The target is the zebrafish E3 ubiquitin-protein ligase MYLIP-A.

Target sequence: MLCHVTRPDAVVMEIEVDAKANGEDCLNKVCRKLGIIEVDYFGLQFSGSKGENLWLNLRNRISQQMDNLTPCRLRLRVKFFVEPHLILQEQTRHLFFMHVKEDLHRGHLRMCSEQAQELSALLAQAEFGDYNQNTAKYWYTELCGSEPNQTTINSIIAKHKALEGLSQASVEYQALQLVSSLEHYGVEWHWARDAEAQRLAIGVGPEGIAICRDDFSLVNRISYPIIQIATQSGKSVYLTVTKESSDSVVLLFKLISNRAASGLYRAITETHAFYRCDT

Starting nanobody, numbered sequentially rather than by an antibody scheme: EVKLVESGGGLVQPGGSLRLSCAASGFTFSRSTMSWYRQTPGKQRDLVADIDSAGSTKYADSVKGRFTISRDNTKNTVYLQMNSLKPEDTAVYYCTTDYHTYTFDEGTMTYYWGQGTQVTVSS

Folding the sequences together gives this model.
């Protein structure tokens, strides 16, 4: 069985596995080829028939989870984020950086102007090297998503010049350190609806769950210690949460498909299990 | 408490028919996928059929055209009509659901199965 595995940096790998291989077999082959020892941070994703972004179950056969096997199309992604100083390998940090760069491009992380300018300088140094006045203006516009004013450009230039001579690996590490302090670092987002069919963005992170409106403004934050039970049934995920009065309330999230609901449920339970053991 | 109780198993001659029932309680049956599995001694449980909340069905190749899964959401019951039974259909038949729970203080996942009902096809 032939797998096309796209890395976070968009490089495509061809991986051959046994016809009865489980997801773990493929992930281990990918990581071995990349020289990655830190396999536990990563997973493999695929697209569902309704456009869902789904994690391959590593313990189950690949052939039983996917509709198209000729070739089997997978994406290598960071599944569990940790503080950058805990990452042992430079290649692992590079893949974390590329994943986080995509999240920043999608606007899932918020930062103040100073942090955004610092990050833009770090990204520019990582992608283009030392400051070059002939091309840098176009890079900063692309990185910022819109044309920045001259004061912003001048600030980025000053910060970029201060990075002269730093290696790609060094500035990627500094960028990860900056991003790891942000509110949404390591948060996996899922679209859902509440009982009144209002659209919600559900953020699953190391410390708990963020319930946001569709513009990502925070409605509520639920830490894992106050969650008693998570269940899934059909297209729905249910959380039993302890109130201050020791009473319980059940929260309902409805998703577009059974696979999407399973995706949110696994995100919550697997993230809790990962960071429970890590701490 | 989640419960799944199978019934309708028994001894039948080749070519015969049986109807299995699974009564469910303790979860929202109408929103769940219900499934039948079967197990022979020394082997793992194999999927026989499933039916989702919309009534869409799937069958193992070995039972297509002979078995029919159905559900009655007013009775919280899933059925397996088994026709043209063969000796290789002899197994313990289990009812299960995609409903499952994760308990945060223990970090454990719980899946729910019925106790099983024996189907024996022999002359």
């Amino acid at each position: 069985m032939l797998c096309h595995v796209t890395r976070p940096d968009a490089v495509v790998m061809e991986i051959e596995v046994d016809a009865k291989a489980n997801g773990e077999d493929c992930l281990n082959k990918v990581c071995r080829k990349l020289g990655i020892i830190e396999v536990d941070y990563f997973g493999l994703q695929f697209s569902g028939s309704k456009g869902e972004n789904l994690w391959l179950n590593l313990r189950n056969r690949i052939s039983q989870q996917m509709d198209n096997l000729t070739p089997c199309r997978l994406r290598l992604r960071v599944k569990f984020f940790v503080e950058p100083h805990l990452i042992l390998q430079e290649q692992t940090r590079h893949l974390f950086f590329m994943h986080v760069k995509e999240d920043l491009h999608r606007g899932h992380l918020r930062m103040c102007s100073e942090q955004a300018q610092e990050l833009s300088a770090l990204l520019a140094q990582a992608e283009f090297g030392d400051y070059n006045q002939n091309t840098a203006k176009y890079w900063y516009t692309e990185l910022c998503g819109s044309e920045p004013n001259q004061t912003t450009i001048n600030s980025i230039i000053a910060k970029h010049k201060a990075l002269e001579g730093l290696s790609q690996a060094s500035v990627e590490y500094q960028a990860l350190q900056l991003v790891s302090s942000l509110e949404h670092y390591g948060v996996e987002w899922h679209w859902a609806r509440d009982a009144e069919a209002q659209r919600l963005a559900i953020g699953v992170g190391p410390e708990g769950i963020a319930i946001c409106r569709d513009d990502f403004s925070l409605v509520n934050r639920i830490s894992y210690p106050i969650i008693q039970i998570a269940t899934q049934s059909g297209k729905s995920v249910y959380l039993t949460v302890t109130k201050e009065s020791s009473d319980s309330v059940v929260l309902l999230f409805k998703l577009i498909s059974n696979r999407a609901a399973s995706g949110l449920y696994r995100a919550i339970t697997e993230t809790h299990a990962f960071y429970r053991c890590d701490t | 408490e989640v419960k799944l109780v199978e019934s309708g198993g028994g001894l039948v001659q080749p070519g015969g028919s049986l109807r299995l029932s699974c009564a469910a309680s303790g979860f929202t049956f109408s929103r769940s996928t219900m499934s039948w599995y079967r197990q022979t001694p020394g082997k793992q449980r194999d999927l026989v059929a499933d039916i989702d909340s919309a009534g869409s069905t799937k069958y193992a190749d070995s039972v297509k055209g002979r078995f029919t899964i159905s559900r009655d959401n007013t009775k919280n019951t899933v059925y397996l009509q088994m026709n043209s039974l063969k000796p290789e259909d002899t197994a313990v038949y289990y009812c299960t659901t995609d409903y499952h729970t994760y308990t945060f203080d223990e970090g454990t996942m719980t899946y729910y199965w019925g106790q099983g009902t024996q189907v024996t096809v022999s002359s």

All structures and binding outcomes here are computed, not measured.

The first variant pairs D98→N with Y102→L in the binder's CDR3, and the result is a large predicted loss. In the starting design, D98 only grazes target Q232, G234 and N258. Y102 does much more: it makes a backbone hydrogen bond with target A230, rests against helix residues T269 and H272, and hydrogen bonds to H272. The mutant cannot be placed reliably on the target, so its contacts can't tell us which mutation is responsible. The starting design remains the running best.

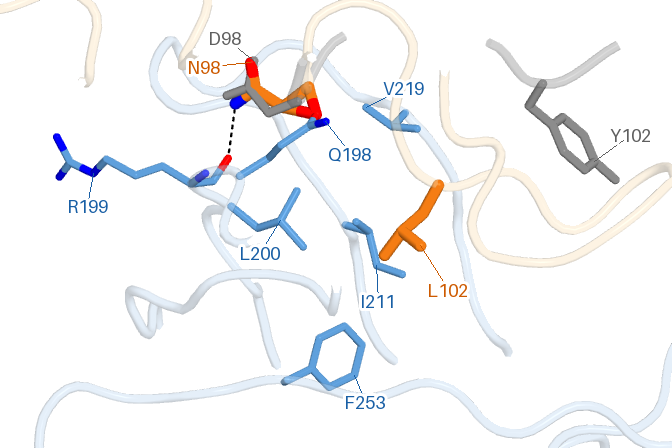
Y102→L and D98→N with the old binder overlaid on the new pose, showing old side chains in gray, new ones in orange and target residues, including Q198, R199 and F253, in blue. Dashes in these pictures mark polar contacts in a single prediction; only those that persist from model to model count as bonds in the text.

Combining D98→L with M109→V, also in CDR3, is expected to hurt badly, and neither mutation is kept. M109 normally lies against target Y265 and T269, and the shorter, branched valine may struggle to cover them. Again there is no trustworthy pose. Both variants so far remove D98, which hints that the aspartate matters, but neither isolates it.

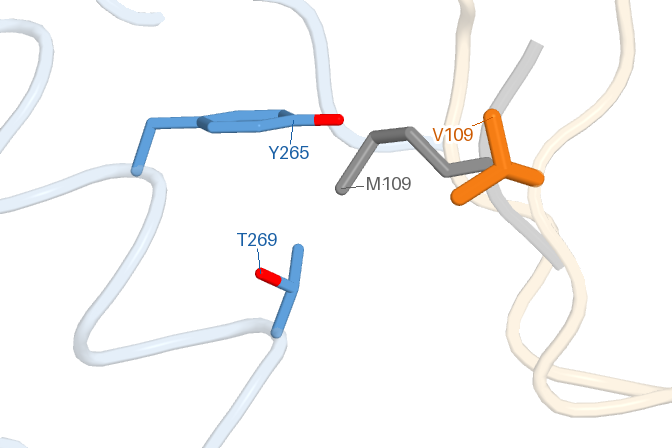
M109→V beside target Y265 and T269.

A54→E in CDR2 together with M109→E gives a large predicted gain and becomes the running best. Position 54 has no consistent contact before or after. E109 gives up methionine's contact with target T269, but stays against Y265 and now hydrogen bonds to it. Elsewhere in CDR3, D98 gains hydrogen bonds to target S233 and the G234 backbone, and H100 gains one to Q232. A carboxylate is a good partner for a tyrosine hydroxyl, so E109 is a plausible contributor, although the two mutations can't be separated.

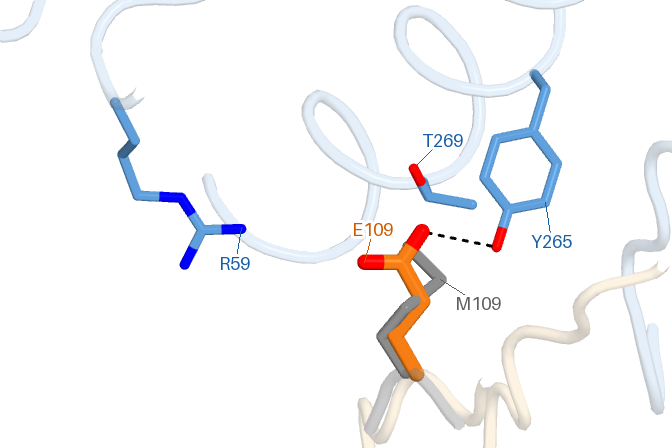
M109→E with target R59, Y265 and T269.

With S32→N in CDR1, predicted binding is essentially unchanged. Asparagine keeps serine's hydrogen bond to target S233, sits more snugly against that residue and reaches the G234 backbone. Meanwhile, binder D98 loses its bonds to those same residues. This looks like one polar group taking over another's partners for no net benefit, and S32 stays.

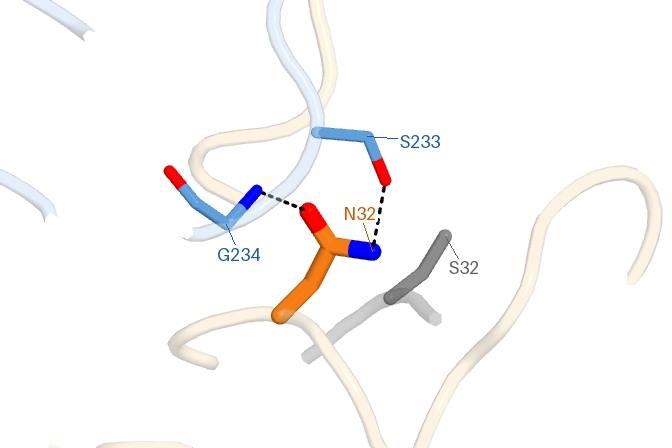
S32→N next to target S233 and G234.

Y99→F in CDR3 is expected to hurt. Both rings lie on target T231 and S233, so the direct contacts don't explain the difference. Removing the hydroxyl may shift the loop, since binder D98 loses its bond to S233 and binder T101 comes away from target I229. The running best keeps its tyrosine.

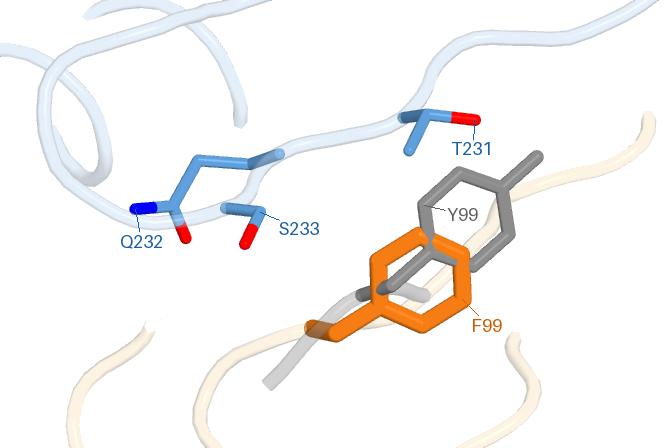
Y99→F with target T231, Q232 and S233.

Y102→M comes out about even in the predictions and is not carried forward. Methionine preserves the backbone bond with target A230 and the contacts with Y265 and T269, but no longer touches or hydrogen bonds to H272. That suggests a flexible hydrophobic side chain can stand in for the ring, and that this position can do without H272.

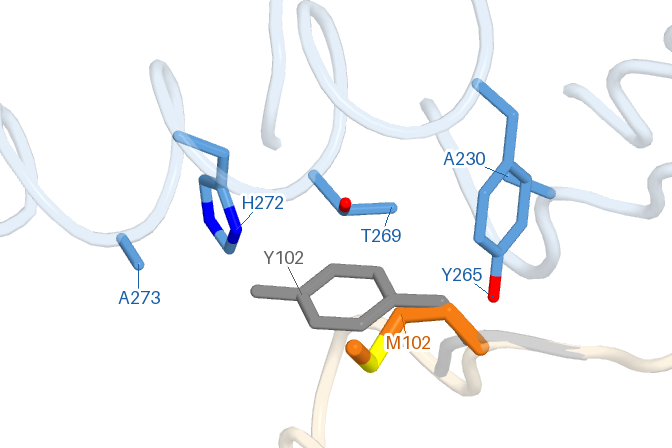
Y102→M among target A230, Y265, T269 and H272.

Y99→W brings a predicted gain and joins the running best. Tryptophan still covers target T231 and S233, and it extends to Y238 as well. The larger indole probably buries more of this strand surface. Set beside phenylalanine's result, this suggests that position 99 rewards size and reach, and perhaps a polar group on the ring.

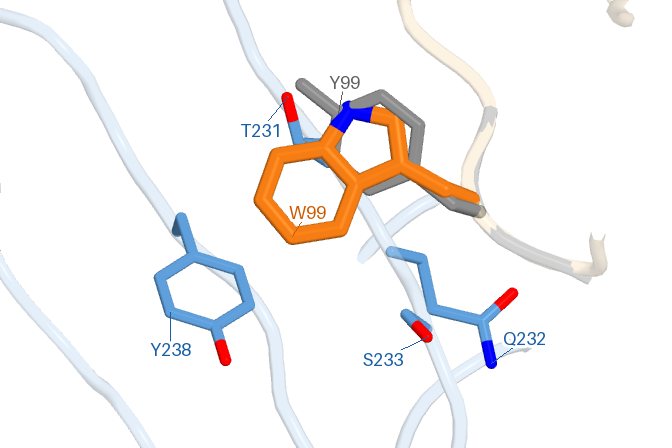
Y99→W with target T231, S233 and Y238.

The next variant, Y102→Q, is a predicted loss, so Y102 stays. Glutamine holds the backbone bond with target A230 and still meets T269, but lets go of both Y265 and H272. Binder E109 also stops leaning on Y265. Since methionine gives up H272 at no apparent cost, the likelier problem is a polar amide that covers the surface around Y265 poorly.

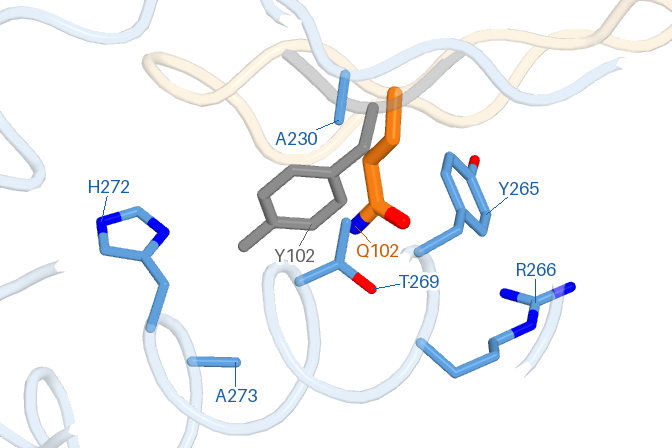
Y102→Q with target A230, Y265, T269 and H272.

Making H100→Q and Y102→L together in CDR3 is expected to hurt severely, and the pair is dropped. In the running best, H100 hydrogen bonds to both the backbone and side chain of target Q232 while also contacting Y265, linking strand and helix. The mutant has no dependable pose to compare. Leucine at 102 has now appeared in two large losses, so its branched shape may fit poorly, but each time another mutation could be the cause.

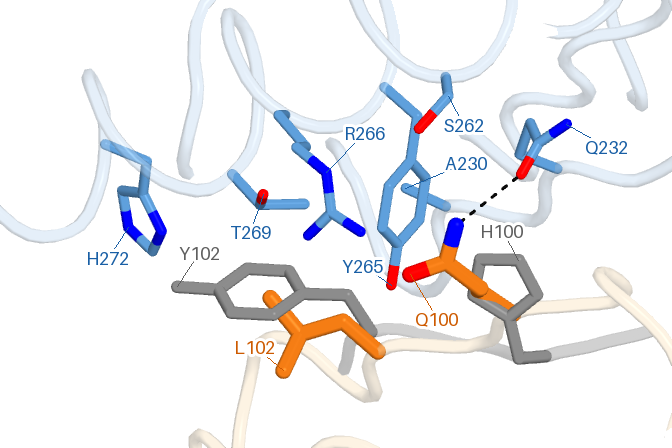
H100→Q and Y102→L near target A230, Q232, Y265 and T269.

F104→N with D105→Q, further along CDR3, produces a large predicted loss and is also set aside. F104 nestles among target Y224, I227, Q228, I229, A230, I268 and H272. Asparagine keeps the backbone pairing with Q228 and finds hydrogen bonds to H272 and the backbones of Y224 and I227, yet most of the nonpolar contact disappears. Binder Y102 loses its hold on H272 too. D105 only brushes target R276, and Q105 has no lasting contact. Losing the phenyl ring is therefore the likelier cause, though it isn't tested alone, and new hydrogen bonds seem a poor trade for buried hydrophobic surface.

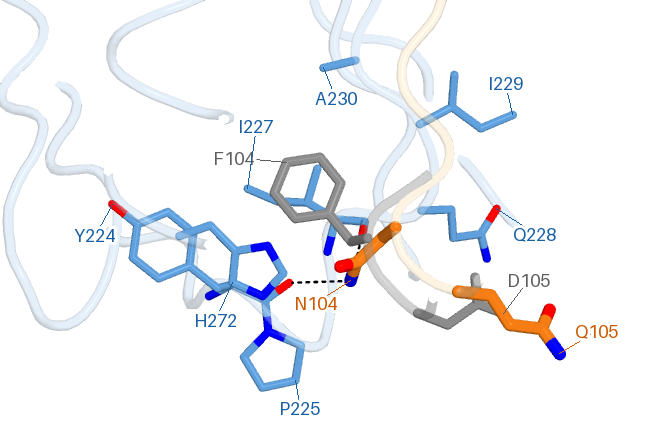
F104→N and D105→Q with target Y224, I227, Q228 and H272.

R31→D in CDR1 plus Y102→F is expected to help, and both enter the running best. R31 makes only glancing contact with target S233 and Y238, whereas D31 hydrogen bonds to Y238 and forms a salt bridge with K254. An acid should suit the neighborhood of that lysine better than an arginine does. F102 retains the A230 backbone bond and the contacts with Y265 and T269 while releasing H272, much as methionine does. Binder E54 also gains a salt bridge with target K235, and binder Y111 a hydrogen bond to target R266. Neither mutation can be credited alone.

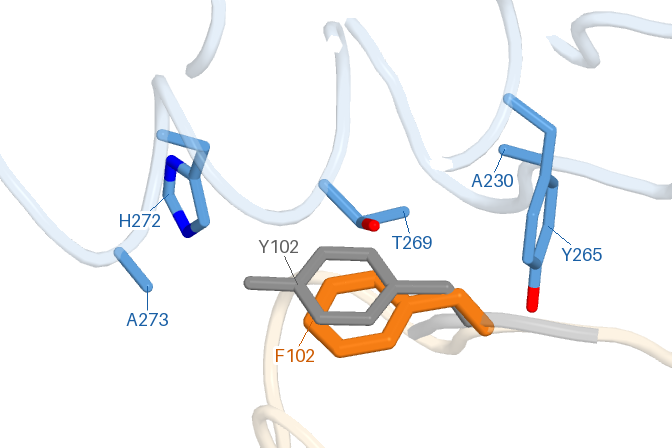
Y102→F beside target A230, Y265, T269 and H272.

T101→R in CDR3 makes no appreciable predicted difference. Arginine lies across target I229 and T231 just as threonine does, presumably using the aliphatic part of its side chain, and its charge finds no partner. Binder F102 gains a backbone hydrogen bond to target Y265, while D31 loses its salt bridge with target K254. T101 is retained.

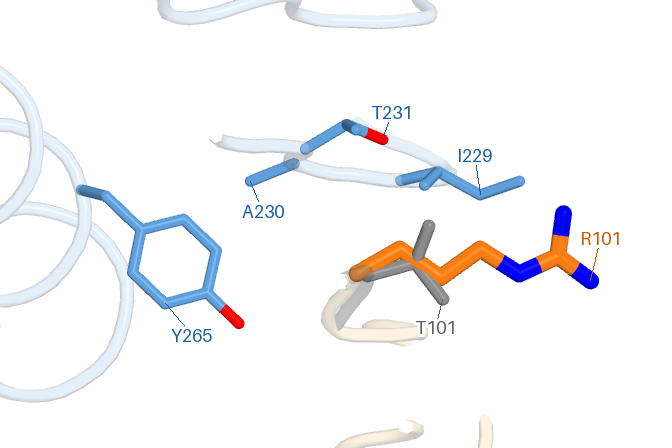
T101→R with target I229, A230, T231 and Y265.

For T33→L in CDR1, the prediction is neutral, leaving the running best as it is. Threonine skims target S233 and N258, and leucine skims only S233, so the added hydrophobic bulk seems to have little to rest on. Binder E109 loses a salt bridge to target R266 and Y111 loses its hydrogen bond there, which suggests those links are not essential.

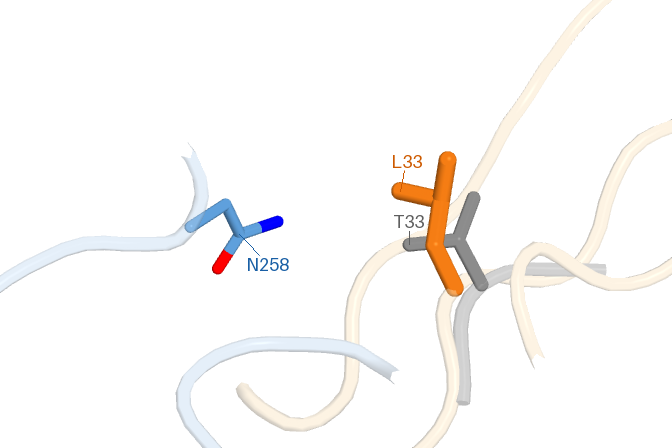
T33→L near target N258.

Changing D31→Q and S32→Y together in CDR1 leads to a large predicted loss, and neither is adopted. Q31 loses aspartate's bonds to target Y238 and K254. Y32 makes more contact than serine did, pressing on and hydrogen bonding to target Q232 and S233. However, binder D98 loses its hold on S233, and binder E54 its salt bridge with target K235. The missing charge, crowding by the tyrosine, or both could be responsible.

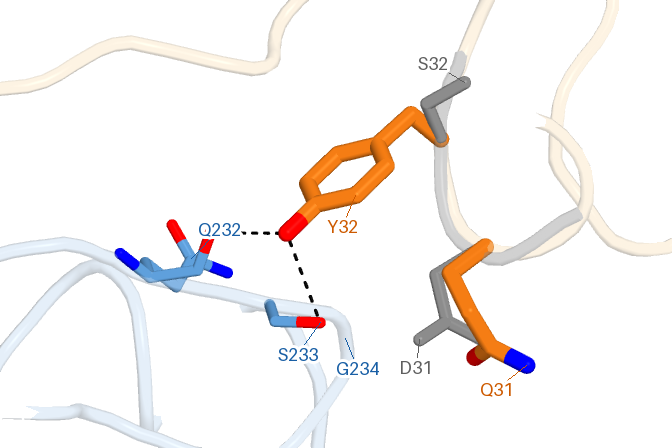
D31→Q and S32→Y with target Q232, S233 and G234, the old binder overlaid on the new pose.

The best design overall carries R31→D, A54→E, Y99→W, Y102→F and M109→E. It is a large predicted gain over the start, with a confidently modelled interface.

Its sequence is: EVKLVESGGGLVQPGGSLRLSCAASGFTFSDSTMSWYRQTPGKQRDLVADIDSEGSTKYADSVKGRFTISRDNTKNTVYLQMNSLKPEDTAVYYCTTDWHTFTFDEGTETYYWGQGTQVTVSS

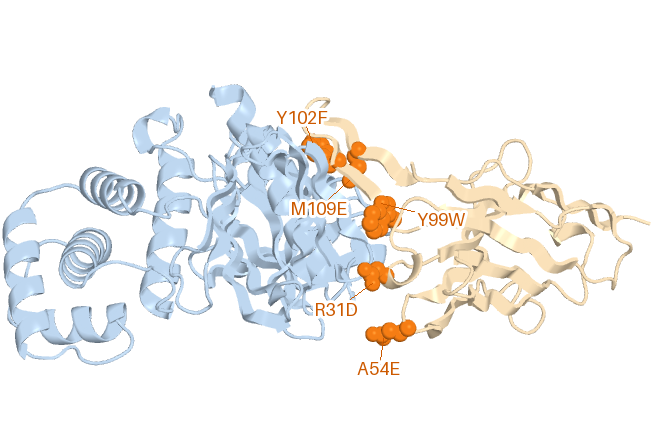
The whole final complex, with the target in pale blue, the binder in pale orange and side chains that differ from the start as orange spheres.

For this target, the predictions favor a CDR3 that pairs its backbone with strand residues Q228, A230 and Q232 while laying side chains against the neighboring helix. On the binder, that means a large aromatic at 99 reaching target Y238, histidine kept at 100, a hydrophobic residue at 102 covering target Y265 and T269, and phenylalanine kept at 104. Phenylalanine, tyrosine and methionine all serve at 102, and positions 33 and 101 tolerate the replacements tried.

Around that core, the favored designs carry acids: D31 for target K254 and Y238, E54 for K235, D98 for S233 and G234, and E109 for Y265 and R266. The predictions disfavor phenylalanine at 99 and glutamine at 102. On the less certain evidence of paired mutations, they also argue against leucine at 102, a small polar residue at 104, replacing D98 or H100, and neutralizing 31 while adding bulk at 32.